Engineer: The target is bacterial elongation factor Ts: MIEVIKKIRQETGVSLALCKKALEEAGQDAEKAKELLRKWGQELAGKRSGRGTSQGVIEAYIHSNKKIGALVDLRCETDFVAKNKDFQELAHEIALQVAAMNPLYLRAEDIPPQVIEKEKEGYQEQMAKEKKPKEIMDKIIEGKLEKFRKEVCLFSQPYVRDPGMTIQDLINNTIAKMGENINLEKFIRFEI

The starting minibinder is: QESRAERLRRRRQMERARRILRAYRILREELGIPEVEAALERYFSDDEDDRDLYEEVLRVLQRQ

Predicted structure:
Amino acid sequence: MIEVIKKIRQETGVSLALCKKALEEAGQDAEKAKELLRKWGQELAGKRSGRGTSQGVIEAYIHSNKKIGALVDLRCETDFVAKNKDFQELAHEIALQVAAMNPLYLRAEDIPPQVIEKEKEGYQEQMAKEKKPKEIMDKIIEGKLEKFRKEVCLFSQPYVRDPGMTIQDLINNTIAKMGENINLEKFIRFEI
Amino acid sequence: QESRAERLRRRRQMERARRILRAYRILREELGIPEVEAALERYFSDDEDDRDLYEEVLRVLQRQ
């Protein structure tokens, strides 16, 4: 019981009280408890999403080879949270994710339509000799487009340390823990 | 006479392999070898092509 709760807290970053509640509602099933915590984090983050964020940190990750680096501009509401180690760890983890997984956009809405159309044309050309019904081909292409969106959009990327959750989920959990809105304003990545 | 579709598939596969290798090299330093291998195996497990490509990249790295 206590060991399972501590492990869930370590994996999710959510308070012990919420981990215990989630485990109780999940019938002591650790995987169901983690799913509940993700849903609750989304709900709590949604309630805070309109609050202004004027504080935060600029966090950098520079790989040891000095040829790959990332900067992230992570915002919160107060300087108290900006100095909190959990908030700063979130910023570090996002910077590492950017460096390692090379997102191009924050979210799917930011992808220019011409980029989506060009990607779609590439899948159609790649499959030009396939002899499948149009309905089947359309579903395959939509699946490939969805995979593309998840890969290039930071918020929808699986988190490298725990791919069962996305970067958006990681942010939502921190919002729930801190009680403040958190926005990732911008990131930049260099590679030579 | 390789077709255009085959050239595009090969180019995309090479781009994906490069992405996997870059992620491995960065994350190995942050996580350590047992942890990066476990994390990336989970990360690429949803797509059969990505899983197969990750295993091939790992084989090449382990030969070194």

Analyst: All structures and binding outcomes here are computed, and none is measured.

Engineer: The first trial mutates the binder with S3T+R9Q+E29L. S3 grazes target K129, R9 hydrogen-bonds to target Q126's backbone, and E29 rests on target H63 while hydrogen-bonding to S64. What happens?

Analyst: It ranks far worse than the start, with no reliable binding pose. Leucine cannot hydrogen-bond to S64 and glutamine is shorter than arginine, so lost polar anchors may be responsible.

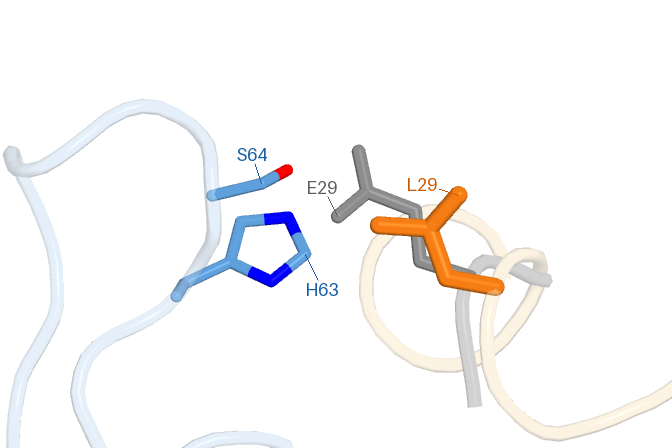
E29L beside target H63 and S64, with the old side chain gray, the new one orange and target residues blue. In every panel, a dashed line is a polar contact in that particular model; a bond that most other predictions lack is treated as absent in the text.

Engineer: What about R25L+L27I+E29D? R25 brushes target H63, L27 lies against target L96, A100 and V160, and E29 reaches H63 and S64.

Analyst: This is predicted to destabilize the complex severely, leaving its placement uncertain. Aspartate may fall short of S64, and isoleucine, which branches near the backbone, may fit the hydrophobic patch poorly.

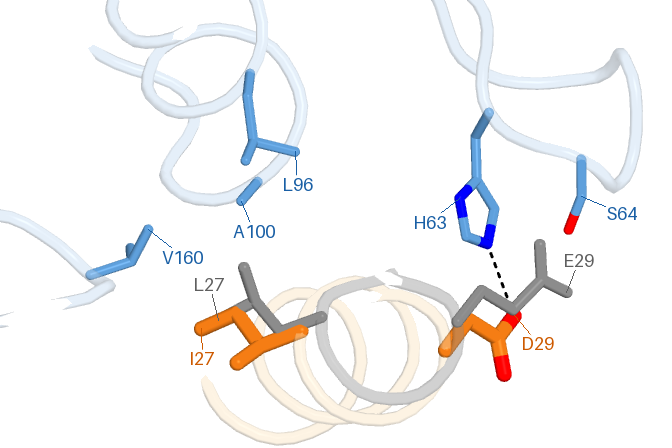
L27I and E29D with target H63, S64, L96, A100 and V160.

Engineer: Next is R22I+E30H. R22 touches target I68 and forms a salt bridge with E191, close to positive R189. E30 sits against target Y61 and L96.

Analyst: It ranks better and becomes the current lead. H30 keeps those contacts and hydrogen-bonds to target Y61 and, through backbone, R161. I22 makes little contact, but binder R18 now pairs with target E191, and binder R19 with target E151. Both the new hydrogen bonds and relief of repulsion near R189 could contribute.

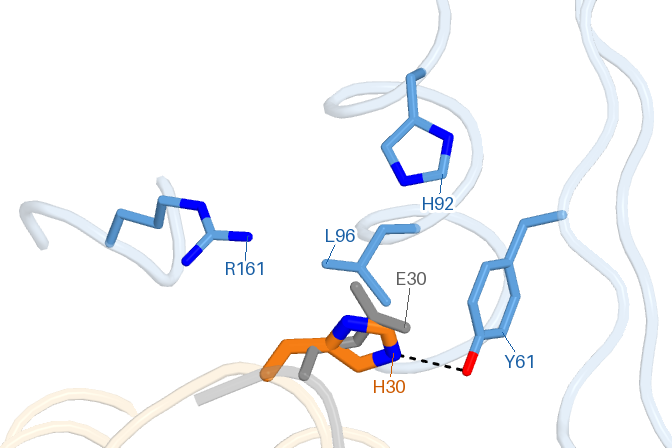
E30H among target Y61, H92, L96 and R161.

Engineer: How does L8F+R16E do on that background? L8 rests on target G122 and Q126, and R16 pairs with target E151 near K147.

Analyst: Affinity is expected to fall relative to the current lead. F8 touches the same residues, while E16 puts a negative charge beside E151. Turning attraction into repulsion is the likelier cost.

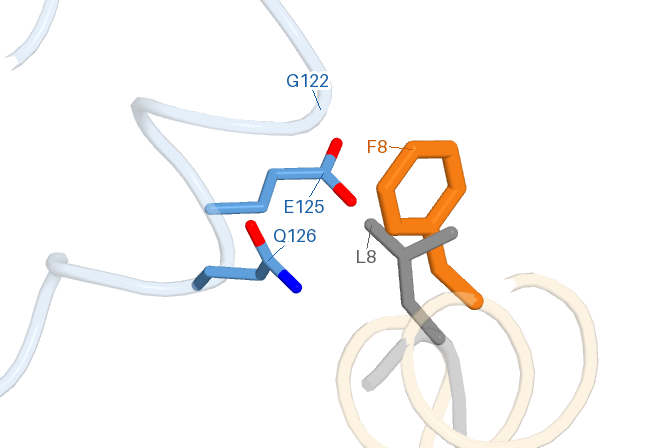
L8F near target G122, E125 and Q126.

Engineer: And R19Y+F44H? R19 bridges to target E151, and F44 leans on target M101.

Analyst: The pair ranks worse. Y19 hydrogen-bonds to target N102 instead, and H44 finds no lasting partner. That bond probably cannot repay the lost charge pair and hydrophobic contact.

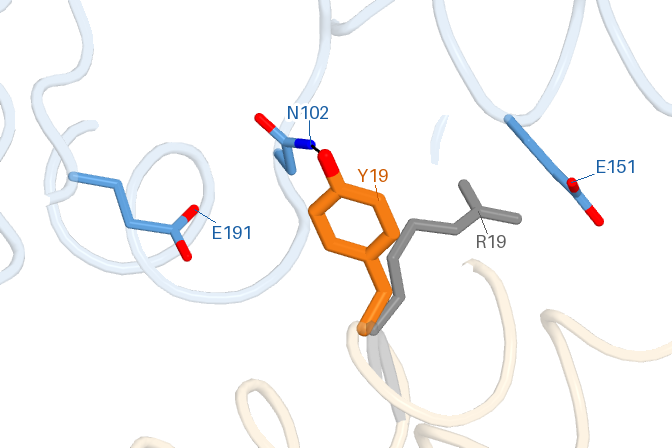
R19Y with target N102, E151 and E191.

Engineer: Take L27I+L40V. L27 contacts target A100 and V160, and L40 contacts target M101.

Analyst: A large loss of affinity is predicted, and no dependable pose emerges. Both replacements branch near the backbone and suit helices less than leucine, so hydrophobicity alone may be insufficient here.

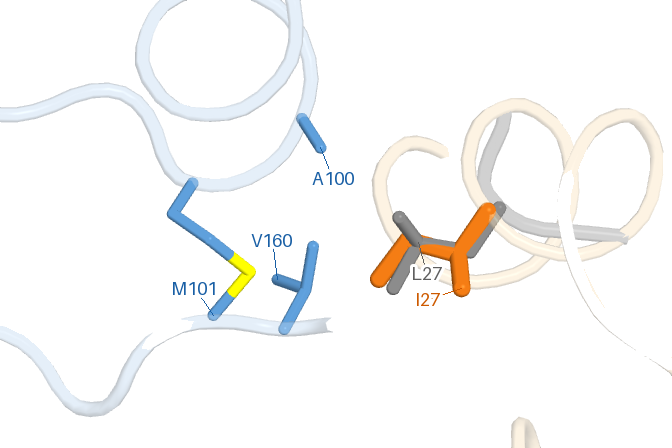
L27I beside target A100, M101 and V160.

Engineer: What of A39M+F44G+D50A? A39 touches target V160, F44 touches target M101, and D50 pairs with target K147.

Analyst: It ranks far below the current lead. M39 spreads across target M101, V160 and P163, but G44 and A50 disengage, and binder L40 leaves M101. Glycine removes the aromatic ring and may also loosen the second helix.

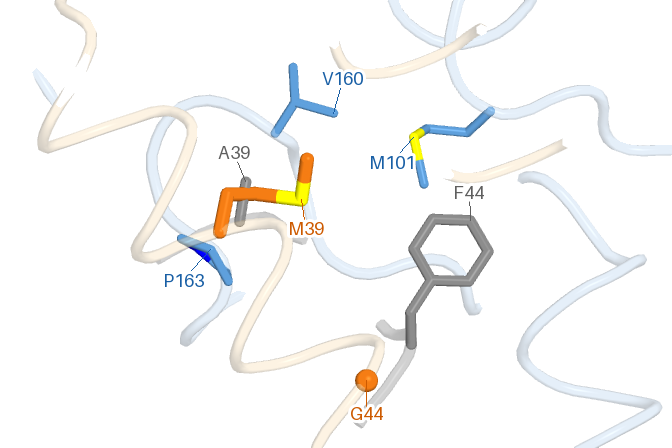
A39M and F44G with target M101, V160 and P163.

Engineer: Then comes R12A+I26L+A39D. R12 pairs with target E119 and lies along Y123. I26 nestles among target Y61, H63, I68, A99 and A100, and A39 meets target V160.

Analyst: These are predicted to destabilize the complex greatly, with no trustworthy pose. Each is a plausible cause: a salt bridge goes, a snug side chain changes shape, and a charge arrives beside valine.

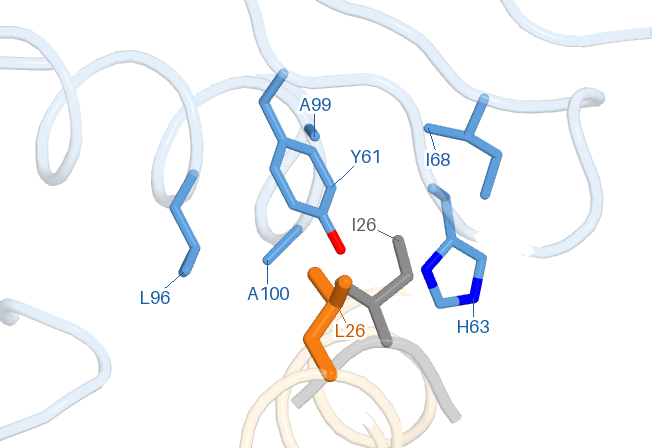
I26L among target Y61, H63, I68, L96, A99 and A100.

Engineer: How about L31I+L40V+F44I? L31 lies against target R161, while L40 and F44 share target M101.

Analyst: The ranking drops sharply. I31 still touches R161, but neither V40 nor I44 holds M101, and I44 makes a backbone hydrogen bond with target K147 instead. Uncovering the methionine may be the main penalty.

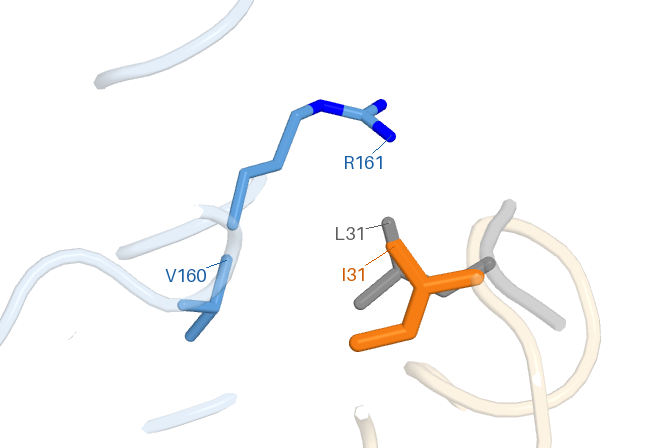
L31I next to target V160 and R161.

Engineer: Consider R12Y+Y43W. R12 engages target E119 and Y123. Y43 touches target M101, E151, Q157 and P158, hydrogen-bonding to Q157 and E151's backbone.

Analyst: Predicted affinity is about unchanged, so the current lead stays. Y12 rests on target Y123 and Q126, and W43 keeps the same neighbors without the hydrogen bonds. Aromatic packing may compensate for the missing polar interactions.

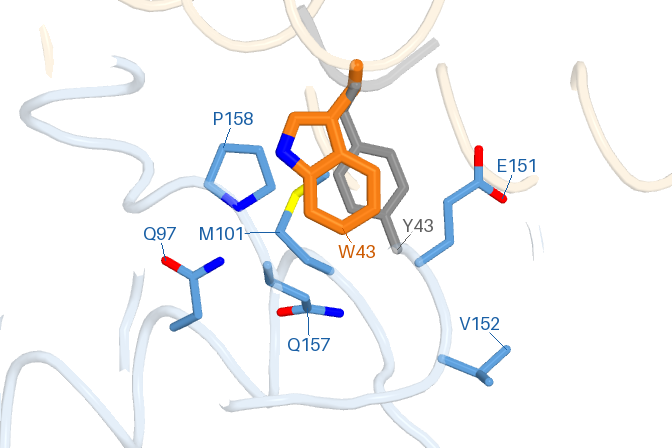
Y43W with target Q97, M101, E151, V152, Q157 and P158.

Engineer: What does A5R+A39D do? A5 skims target E125 and Q126, and A39 sits on target V160.

Analyst: It is expected to reduce affinity substantially. R5 only brushes E125, binder R4 loses its salt bridge there, and D39 leaves V160. A carboxylate probably suits that nonpolar spot poorly, though its effect isn't isolated.

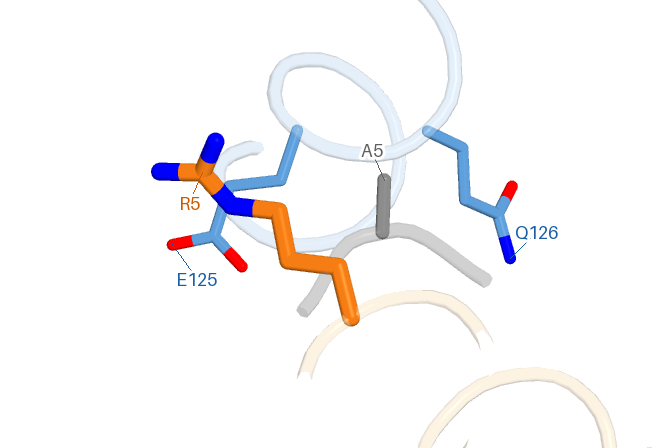
A5R near target E125 and Q126.

Engineer: Next, R4K+L31A+D46N. R4 pairs with target E125, L31 rests on target R161, and D46 pairs with target K147.

Analyst: This ranks much worse. K4 scarcely reaches E125, A31 and N46 lose their partners, and binder R42 lets go of target P158 and P163. Alanine may be too small to support the loop against R161, but the losses can't be separated.

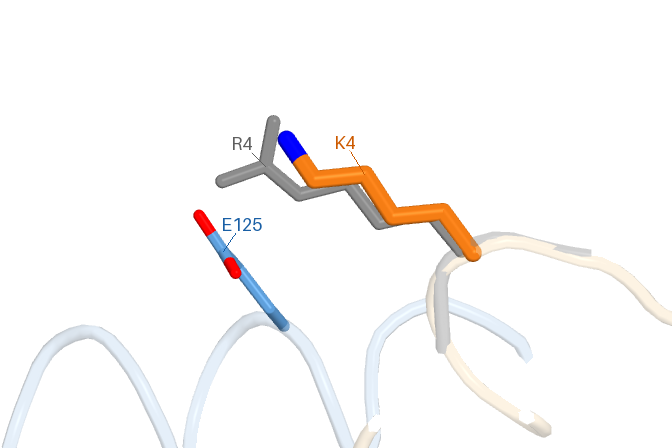
R4K beside target E125.

Engineer: And L27F+H30Y+D46K? L27 contacts target A100 and V160, H30 engages target Y61, L96 and R161, and D46 pairs with target K147.

Analyst: The complex is predicted to be far less stable, and its pose is unresolved. The larger rings may crowd a close-fitting surface, while lysine could repel K147.

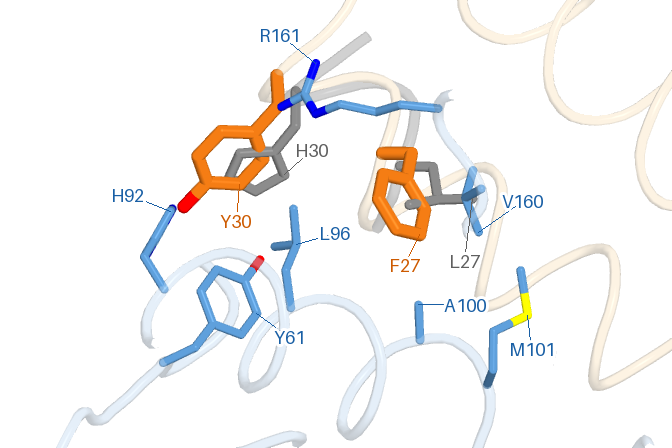
H30Y and L27F with target Y61, H92, L96, A100, M101, V160 and R161.

Engineer: What about R25D+D50S? R25 hardly contacts target H63, and D50 bridges to target K147.

Analyst: It ranks about level with the current lead and isn't kept. D25 hydrogen-bonds to H63, while S50 has no steady partner. The gain and loss may cancel, or both may be minor.

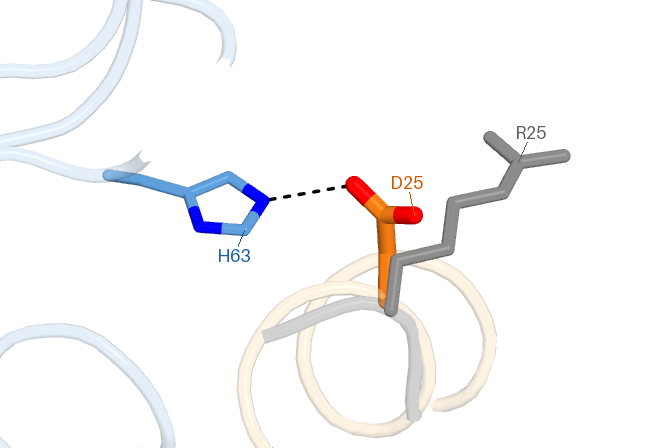
R25D beside target H63.

Engineer: How does R18K+A39I fare? R18 pairs with target E191, and A39 touches target V160.

Analyst: It is predicted to destabilize the complex. Both contacts persist, but farther away binder R4 and L8 lose target E125 and G122. Extra bulk at 39 might shift the binder, though the local contacts don't explain the result.

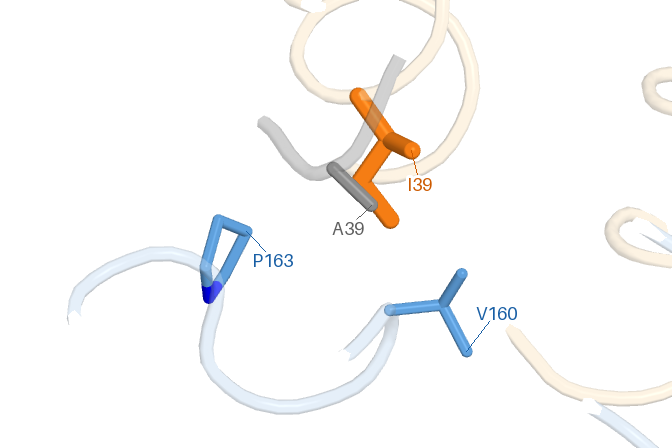
A39I near target V160 and P163.

Engineer: Take R25N+I26F. R25 grazes target H63, and I26 fills the pocket of target Y61, H63, I68, A99 and A100.

Analyst: Expected affinity falls steeply. N25 remains marginal, F26 lies on target L96 and V160 instead, and binder L27 loses target A100. With the earlier leucine result, this suggests a pocket selective for isoleucine's shape.

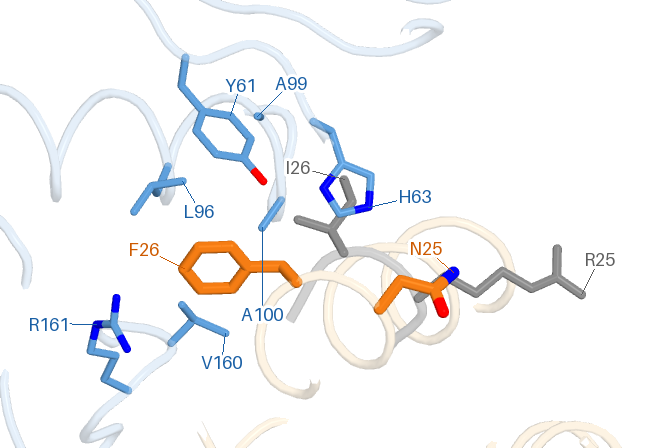
I26F and R25N with target Y61, H63, L96, A99, A100, V160 and R161.

Engineer: What happens with R4F+D46A? R4 has a salt bridge to target E125, and D46 has one to target K147.

Analyst: The ranking hardly moves, and the current lead stands. Neither replacement keeps a steady contact, so these bridges look dispensable, perhaps because water competes for exposed charges. That points toward L31A in the earlier R4K+L31A+D46N result, without proving it.

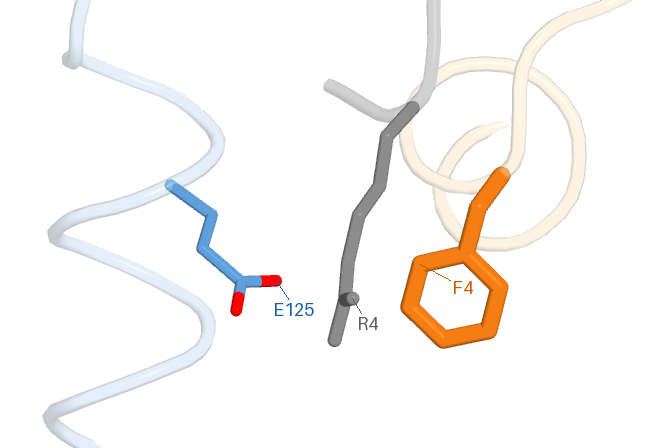
R4F near target E125.

Engineer: And A5G+R25D+Y43Q? A5 skims target E125 and Q126, and R25 skims target H63. Y43 touches target M101 and P158 and hydrogen-bonds to E151 and Q157.

Analyst: This is expected to enhance affinity and becomes the current lead. G5 remains peripheral, D25 hydrogen-bonds to H63, and Q43 keeps only M101. The H63 bond may help, but it also appeared in a neutral trial, and the contacts don't fully explain the gain.

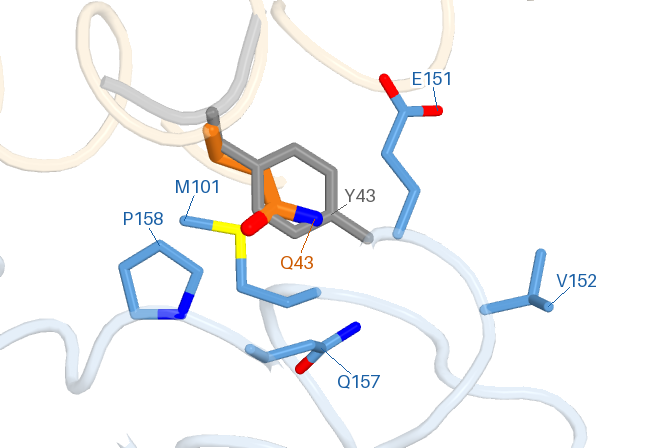
Y43Q with target M101, E151, V152, Q157 and P158.

Engineer: Which design is best overall?

Analyst: That one, which carries A5G+R22I+R25D+E30H+Y43Q. It ranks far better than the start and has a confidently predicted interface: QESRGERLRRRRQMERARRILIAYDILREHLGIPEVEAALERQFSDDEDDRDLYEEVLRVLQRQ

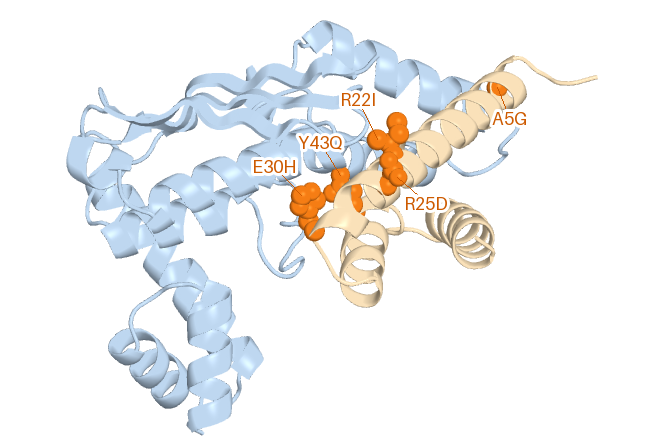
The whole final complex, with the target pale blue, the binder pale orange and side chains that differ from the start as orange spheres.

Engineer: What does this target want from a binder?

Analyst: The predictions favor a closely fitted hydrophobic center: binder I26 in the pocket around target Y61, I68 and A99, L27 on target A100 and V160, L31 on target R161, a small A39 against V160, and F44 on target M101. Leucine is also preferred at 40, although it no longer touches M101 in the final model.

Around that center, they favor hydrogen-bonding side chains, with binder D25, E29 and H30 facing target H63, S64 and Y61. Binder R16 and R19 suit target E151, and R18 suits target E191. Positions 4, 12, 43, 46 and 50 accept some substitutions.

They disfavor reshaping 26 or 27, adding bulk or charge at 39, removing the hydrophobic ring at 44, and placing an acid at 16. Because every trial combines mutations, these preferences for single positions remain inferences.